Client: The target is a bacterial 14.7 kDa ribonuclease H-like protein: MTLTIHIDGAARGNPGPAAFAAVFLQDGQLLLEEKQFVGKTTNNVAEYLALLHALRRAAQMGARRLHIFSDSELLVRQMTGVYQVRDPKLRQLYEQAQELVRQFEEVRLTHVPRKQNRQADKLCNQALDEAERLGLTDHHPS

The starting nanobody is: QVQLVESGGGLVQVGGSLRLSCVVSGSLFNVLEVGWYRQAPGKRREMVADIDSDGDTDYAGSVKGRFTISRDNAKKTSYLQMNNVKPEDTGVYYCRLGGPNLYWGQGTQVTVSS

Predicted structure:
């Protein structure tokens, strides 16, 4: 089983309210869309949370080969060994992601422009909009 | 898998002190905020204190100067030090990791008696 996955992470503020999304396809057919508000964090943490979620979910679906698309150049360059991961928070997530990657026969990670990642971006914004509508982004609720 | 277990609740006299702990299993503790909330009978759950992954804290006005939130990232544990407790501090105390719809503990009862 081979999956194509589009991931996105977003924060409104850096740090700020954050969410991730993942869109799972097989042979051009949509299988699953997921989004999750995660609370206050940074854009880069949210992008890694998206990747970790996608890898775990793909394993649960029985996939053996993955092609993952991200509009985060940093995440892709770090995961492919082009950039070092010096931030201790990101390094912890990076190490978990690399451990999960080793469980697949193949994982290809490709950077794409945001306009080629529109559905994942839309889902992130939906999660953030819903969280705001429900009052989940208010740090001092009264 | 993320699990949160609160402990340290119990009976405490007015003006006394109590220390609550929240032990978090899993790898996300170091990258997400931790919050402490409480709920008295018949009332809504309310924020008490929170601490982000960089250690920046915030407190409800009713507990400022009396309660202190902290976190130990090596132990994946958050603490709530409750000093000079008052009857209105009675309730079930919950810890939370990340946003309010993400991860919650089961709660620990704090009862302030005279």
């Amino acid at each position: 089983m081979t999956l194509t996955i589009h991931i996105d992470g977003a924060a409104r503020g850096n740090p700020g309210p954050a969410a991730f999304a993942a869109v799972f396809l097989q042979d051009g057919q949509l299988l699953l869309e997921e989004k999750q508000f995660v609370g206050k964090t940074t854009n880069n943490v949210a992008e890694y949370l998206a990747l970790l979620h996608a890898l775990r979910r793909a394993a649960q679906m029985g996939a053996r080969r993955l092609h993952i698309f991200s509009d985060s150049e940093l995440l892709v360059r770090q995961m492919t060994g082009v950039y070092q991961v010096r931030d201790p928070k990101l390094r912890q997530l990076y190490e978990q992601a690399q451990e999960l990657v080793r469980q697949f026969e193949e994982v290809r990670l490709t950077h794409v422009p945001r306009k080629q990642n529109r559905q994942a971006d839309k889902l992130c914004n939906q999660a953030l909009d819903e969280a705001e509508r429900l009052g989940l982004t208010d740090h001092h609720p009264s | 898998q993320v699990q949160l277990v609160e402990s340290g609740g119990g009976l405490v006299q007015v003006g006394g002190s109590l220390r609550l702990s929240c032990v978090v299993s899993g790898s996300l503790f170091n990258v997400l905020e931790v919050g402490w909330y409480r709920q008295a009978p018949g009332k809504r759950r309310e924020m008490v204190a929170d601490i982000d992954s960089d250690g920046d804290t915030d407190y409800a006005g009713s507990v400022k100067g009396r309660f202190t939130i902290s976190r130990d990232n090596a132990k994946k544990t958050s603490y709530l030090q409750m000093n000079n407790v008052k009857p209105e501090d009675t309730g079930v105390y919950y810890c939370r990791l990340g946003g309010p719809n993400l991860y919650w503990g089961q709660g620990t009862q704090v009862t302030v008696s005279s």

Consultant: All structures and binding effects here are computed, not measured.

Client: Numbering sequentially along each chain, what do E33T and N101M do?

Consultant: The mutant is predicted to bind much worse, with no reliable pose. In CDR1, Glu33 hydrogen-bonds to the backbone of target Lys40, which shorter threonine may not reach. Asn101 in CDR3 only grazes the target, but either substitution could be responsible.

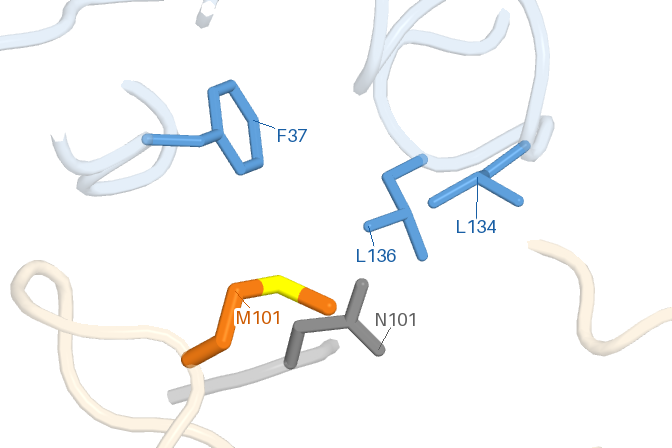
N101M near target Phe37, Leu134 and Leu136, with the old side chain gray, the new orange and the target blue. The close-ups each come from a single predicted structure, whose polar contacts are dashed; the description keeps to bonds found in a majority of the models.

Client: What about V31T with G99P?

Consultant: The calculation strongly disfavors them and finds no dependable pose. Threonine adds polarity where Val31 nestles against target Val45, Lys89 and Leu93. Proline lacks an amide hydrogen and restricts the backbone, possibly breaking Gly99's backbone hydrogen bond with target Val38.

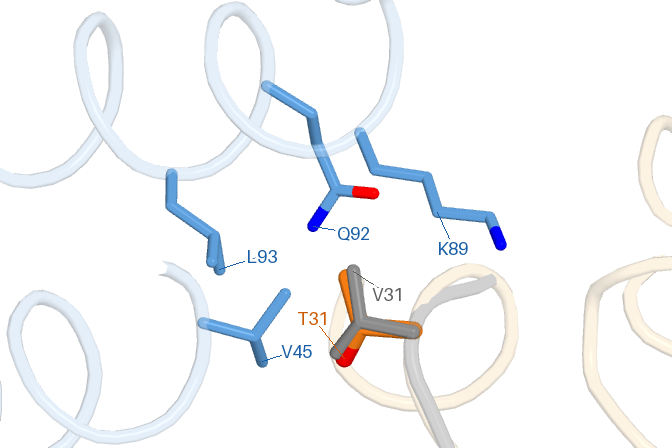
V31T overlaid on the earlier pose, near target Val45, Lys89 and Leu93.

Client: And D58H, G98W and N101L?

Consultant: Together they are computed to be very unfavorable, leaving the placement uncertain. In CDR2, Asp58 hydrogen-bonds to target His140. Gly98 skims target Val38 and Gly39, where tryptophan may not fit, though its effect is not isolated.

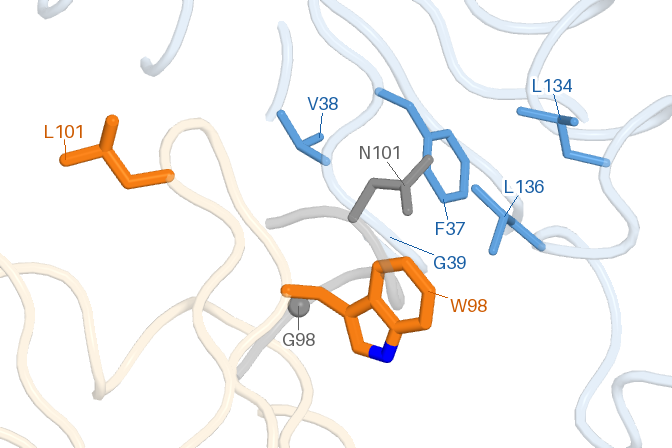
G98W and N101L near target Phe37, Val38, Gly39 and Leu136.

Client: How does S27Y fare?

Consultant: It is predicted to bind better and becomes the template, the design to beat. Ser27 in CDR1 hydrogen-bonds to target Gln92 and Gln96. Tyrosine keeps the backbone bond to Gln92, lies against both glutamines and target Leu52 and Leu93, and hydrogen-bonds to target Arg56. Its ring probably helps by covering nonpolar helical surface.

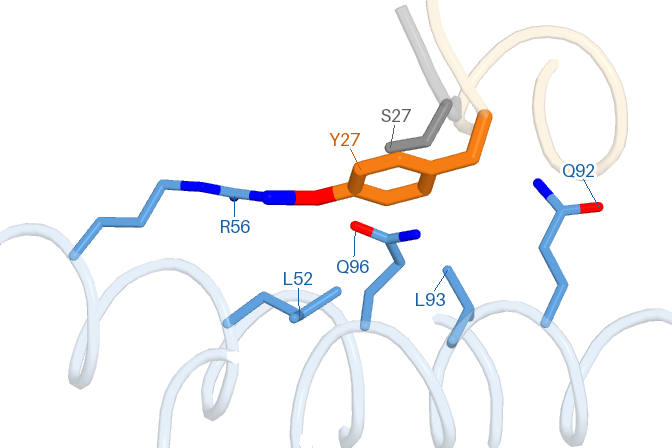
S27Y among target Leu52, Arg56, Gln92, Leu93 and Gln96.

Client: What happens with E33A, D52G and D58K?

Consultant: Predicted binding is far worse, with no settled pose. Asp58 hardly contacts the target in this template, but Glu33 and the Asp52 salt bridge both engage target Lys40. Removing these acids together plausibly costs that attachment.

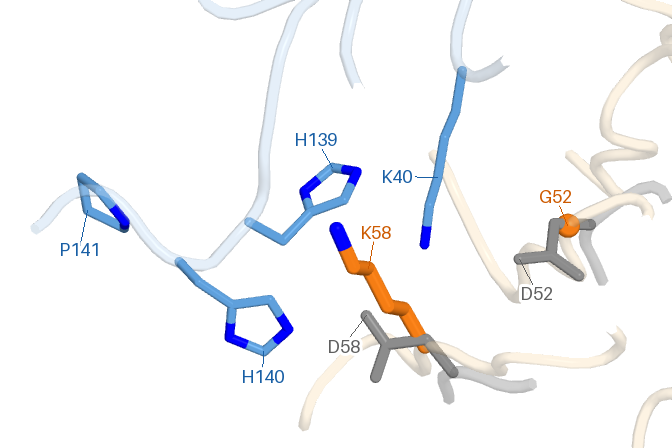
D58K and D52G near target Lys40, His139 and His140.

Client: What does L28E do?

Consultant: It is computed to be about neutral, so the template stays. Leu28 only brushes the target, whereas glutamate rests against target Leu49 and Leu52 and forms a salt bridge with Arg56. However, binder Tyr27 loses its contacts with Leu52, Arg56 and Leu93, suggesting a trade between neighbors.

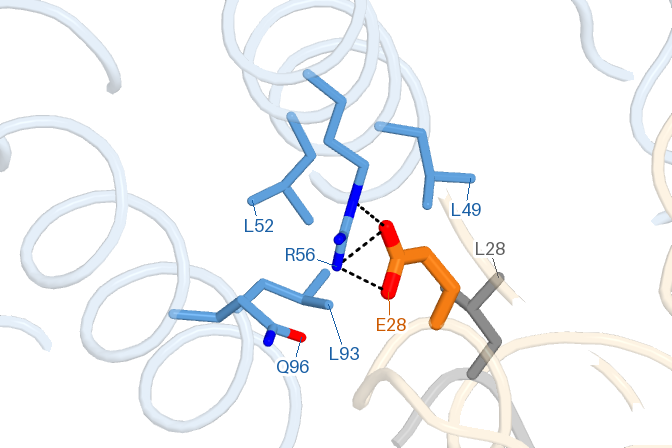
L28E beside target Leu49, Leu52 and Arg56.

Client: How about Y27L, N30E and N101L?

Consultant: This mutant is heavily disfavored by the calculation and has no trustworthy pose. Leucine cannot make Tyr27's hydrogen bond to target Arg56, and glutamate may disturb Asn30's bond to target Gln92. Their effects cannot be separated from N101L's.

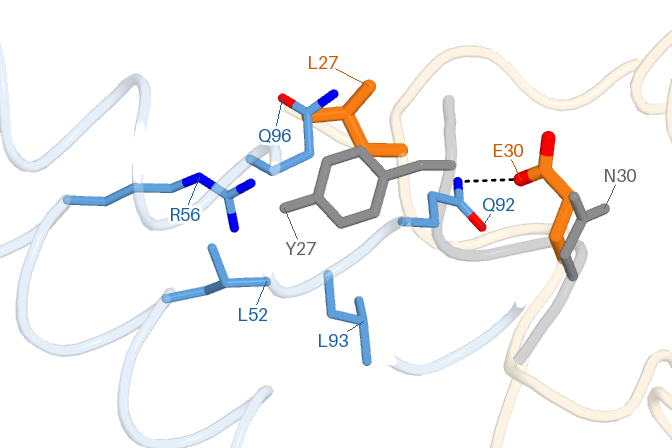
Y27L and N30E near target Leu52, Arg56, Gln92 and Gln96.

Client: And L28E combined with D58K?

Consultant: The pair is computed to be favorable and becomes the template. Glu28 again takes over target Leu52 and Arg56 from Tyr27. Since L28E alone is neutral, D58K appears to tip the balance. Lys58 merely grazes target His140 and Pro141, so the contacts do not explain why.

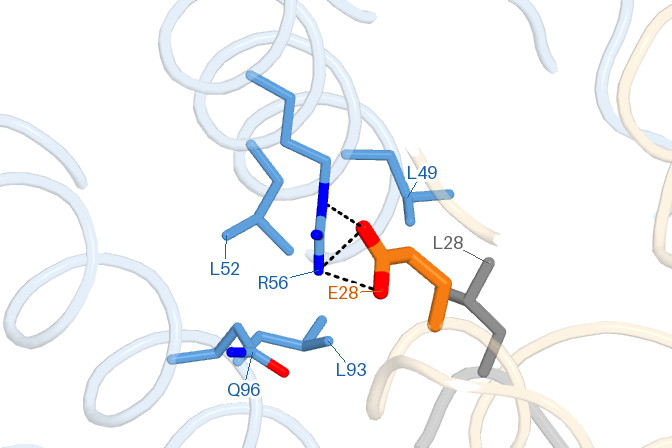
L28E near target Leu49, Leu52, Arg56 and Gln96.

Client: What about E28D with G98L?

Consultant: They are predicted to bind much worse, without a reliable pose. Aspartate keeps Glu28's charge but may fall short of target Arg56, while leucine at 98 could crowd target Val38.

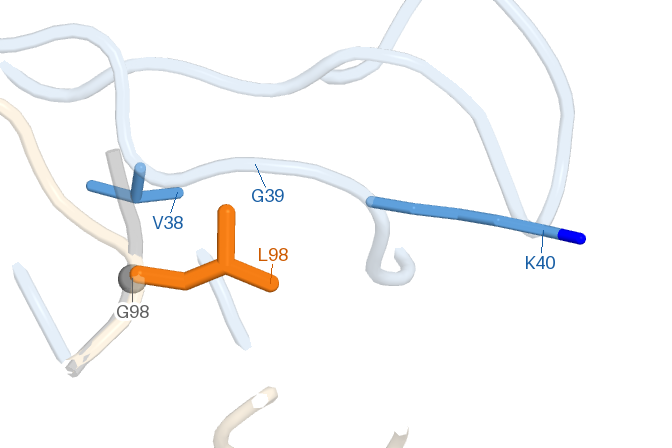
G98L overlaid on the template's pose, near target Val38, Gly39 and Lys40.

Client: And E28K alone?

Consultant: The calculation strongly disfavors it, and the pose becomes uncertain. The charge reversal probably turns the salt bridge with target Arg56 into repulsion.

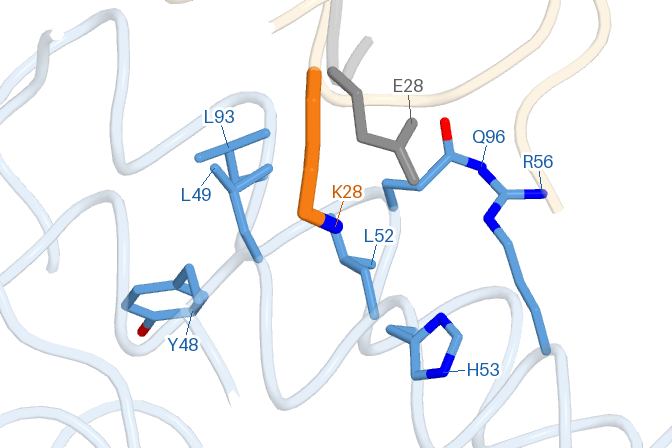
E28K overlaid on the template's pose, near target Leu49, Leu52 and Arg56.

Client: How do D50G, S53Q and K58Y fare in CDR2?

Consultant: They are favored by the calculation, and all enter the template. Ser53 only skims target Lys89, whereas longer Gln53 hydrogen-bonds to the backbone of target Lys40. Tyr58 lies against target His140, which Asp50 only brushes and Gly50 does not reach. Either new contact could contribute.

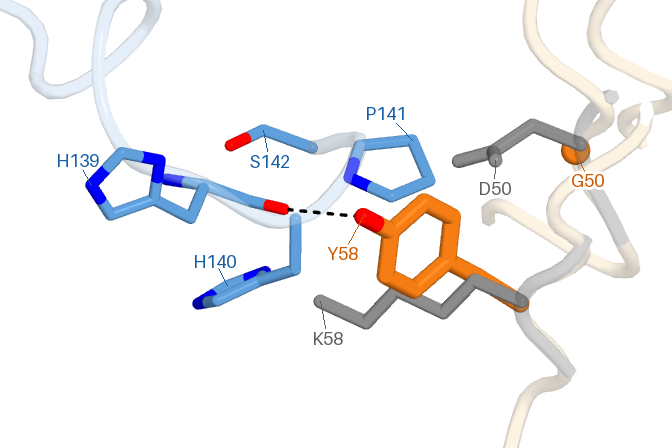
K58Y and D50G near target His139, His140 and Pro141.

Client: What if E28D comes with N101L?

Consultant: That is computed to be highly unfavorable, with no dependable placement. Asn101 scarcely meets target Gln36, and the shorter acid may again miss target Arg56. Both substitutions have appeared only in disfavored combinations, so blame remains uncertain.

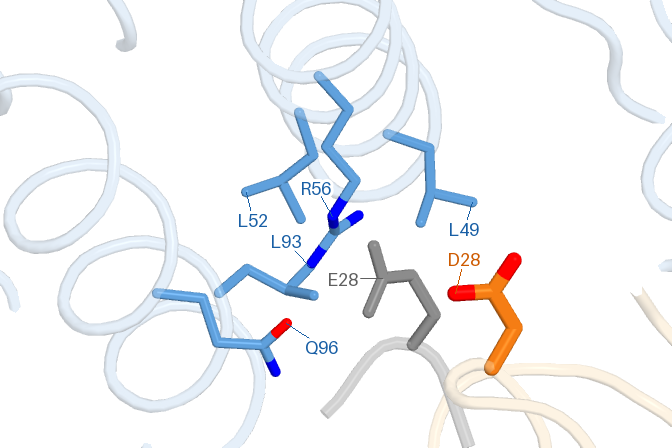
E28D near target Leu49, Leu52 and Arg56.

Client: What do Y27D, E28R and L32R do in CDR1?

Consultant: Predicted binding becomes far worse, and no pose is convincing. Aspartate removes the ring lying against target Gln92 and Gln96. Arg28 would face target Arg56, and Arg32 brings charge where leucine meets target Val38 and Leu49. Any of these could hurt.

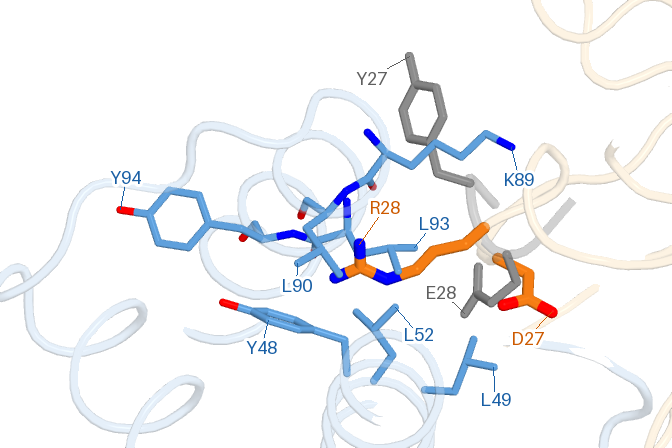
E28R and Y27D overlaid on the template's pose, near target Leu49, Leu52 and Leu93.

Client: And G50D, Y58H and L102Y?

Consultant: This mutant is predicted to bind better and becomes the template. Neither Asp50 nor His58 holds a steady contact, so Tyr58's contact with target His140 goes. In CDR3, Tyr102 meets target Phe20, Gln36 and Val38 as leucine did, perhaps covering them more fully. Binder Glu28, Asn30 and Val31 also gain hydrogen bonds to target Gln96, Lys89 and Thr41, respectively. No single substitution can take the credit.

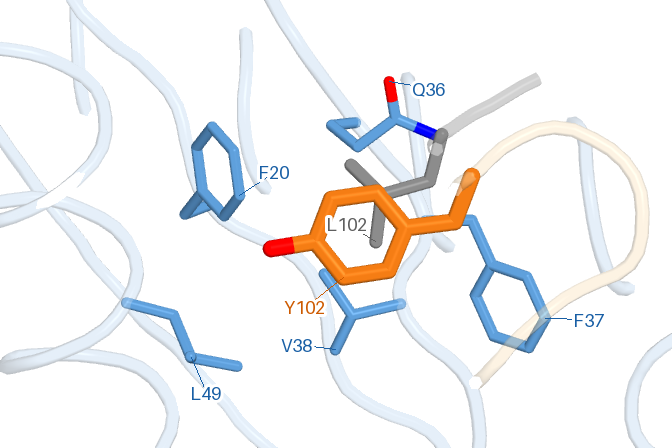
L102Y beside target Phe20, Gln36 and Val38.

Client: What about Y59F, P100M and Y102F?

Consultant: They are computed to be unfavorable, so the template stays. Position 59 has no steady contact either way, Met100 meets target Leu136 as proline did, and Phe102 keeps tyrosine's partners. Yet the newly gained CDR1 hydrogen bonds disappear. Losing proline's rigidity or a hydroxyl might shift the fit, but the local contacts do not show how.

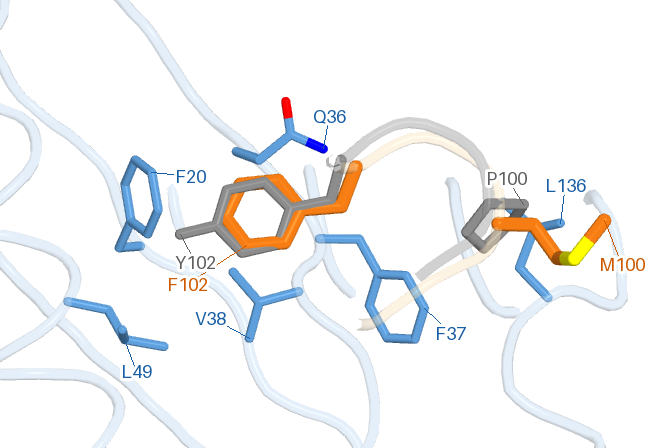
Y102F and P100M near target Phe20, Gln36, Val38 and Leu136.

Client: And E33I, G98S and G99D?

Consultant: The calculation disfavors them sharply and yields no reliable pose. Glu33 now only grazes target His139. Replacing both CDR3 glycines may distort the backbone pairing with target Val38, though isoleucine could also contribute.

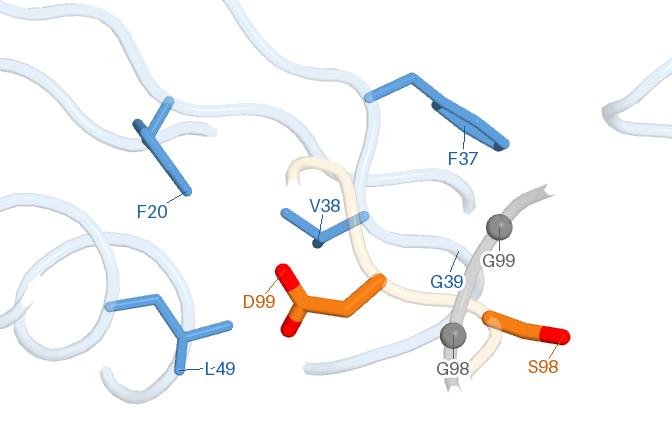
G99D and G98S overlaid on the template's pose, near target Phe37, Val38 and Gly39.

Client: Which design is best overall?

Consultant: The one from G50D, Y58H and L102Y. It has a confidently modeled interface and is predicted to bind far better than the start, from which it differs by S27Y, L28E, S53Q, D58H and L102Y.

Its sequence is: QVQLVESGGGLVQVGGSLRLSCVVSGYEFNVLEVGWYRQAPGKRREMVADIDQDGDTHYAGSVKGRFTISRDNAKKTSYLQMNNVKPEDTGVYYCRLGGPNYYWGQGTQVTVSS

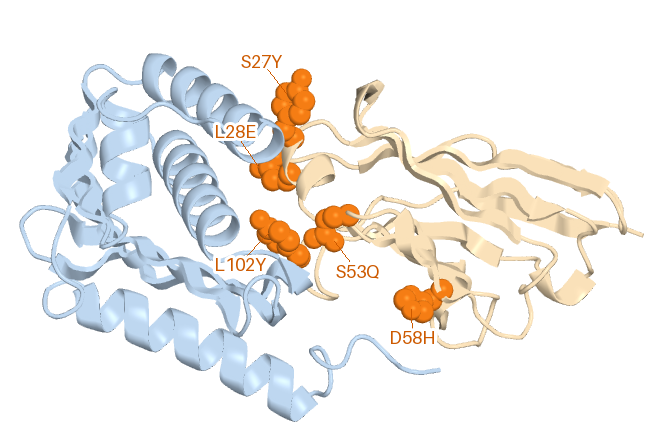
The final complex, with the target pale blue, the binder pale orange and side chains that differ from the start as orange spheres.

Client: What does this target want from a binder?

Consultant: Against its helices, the predictions favor tyrosine at binder position 27 beside target Gln92 and Gln96, and glutamate at 28 reaching target Arg56. Polar Asn30 and nonpolar Val31 complete that patch.

Along its strands, they favor nonpolar Leu32 against target Val38, Gln53 bonding to the backbone of target Lys40, and Tyr102 over target Phe20, Gln36 and Val38. Binder Gly99 and Asn101 add backbone hydrogen bonds, while Pro100 meets target Leu136.

The clearest thing to avoid is positive charge at 28. The predictions also discourage shortening Glu28 or replacing Glu33, Gly98, Gly99 or Asn101, though that evidence comes only from combined substitutions.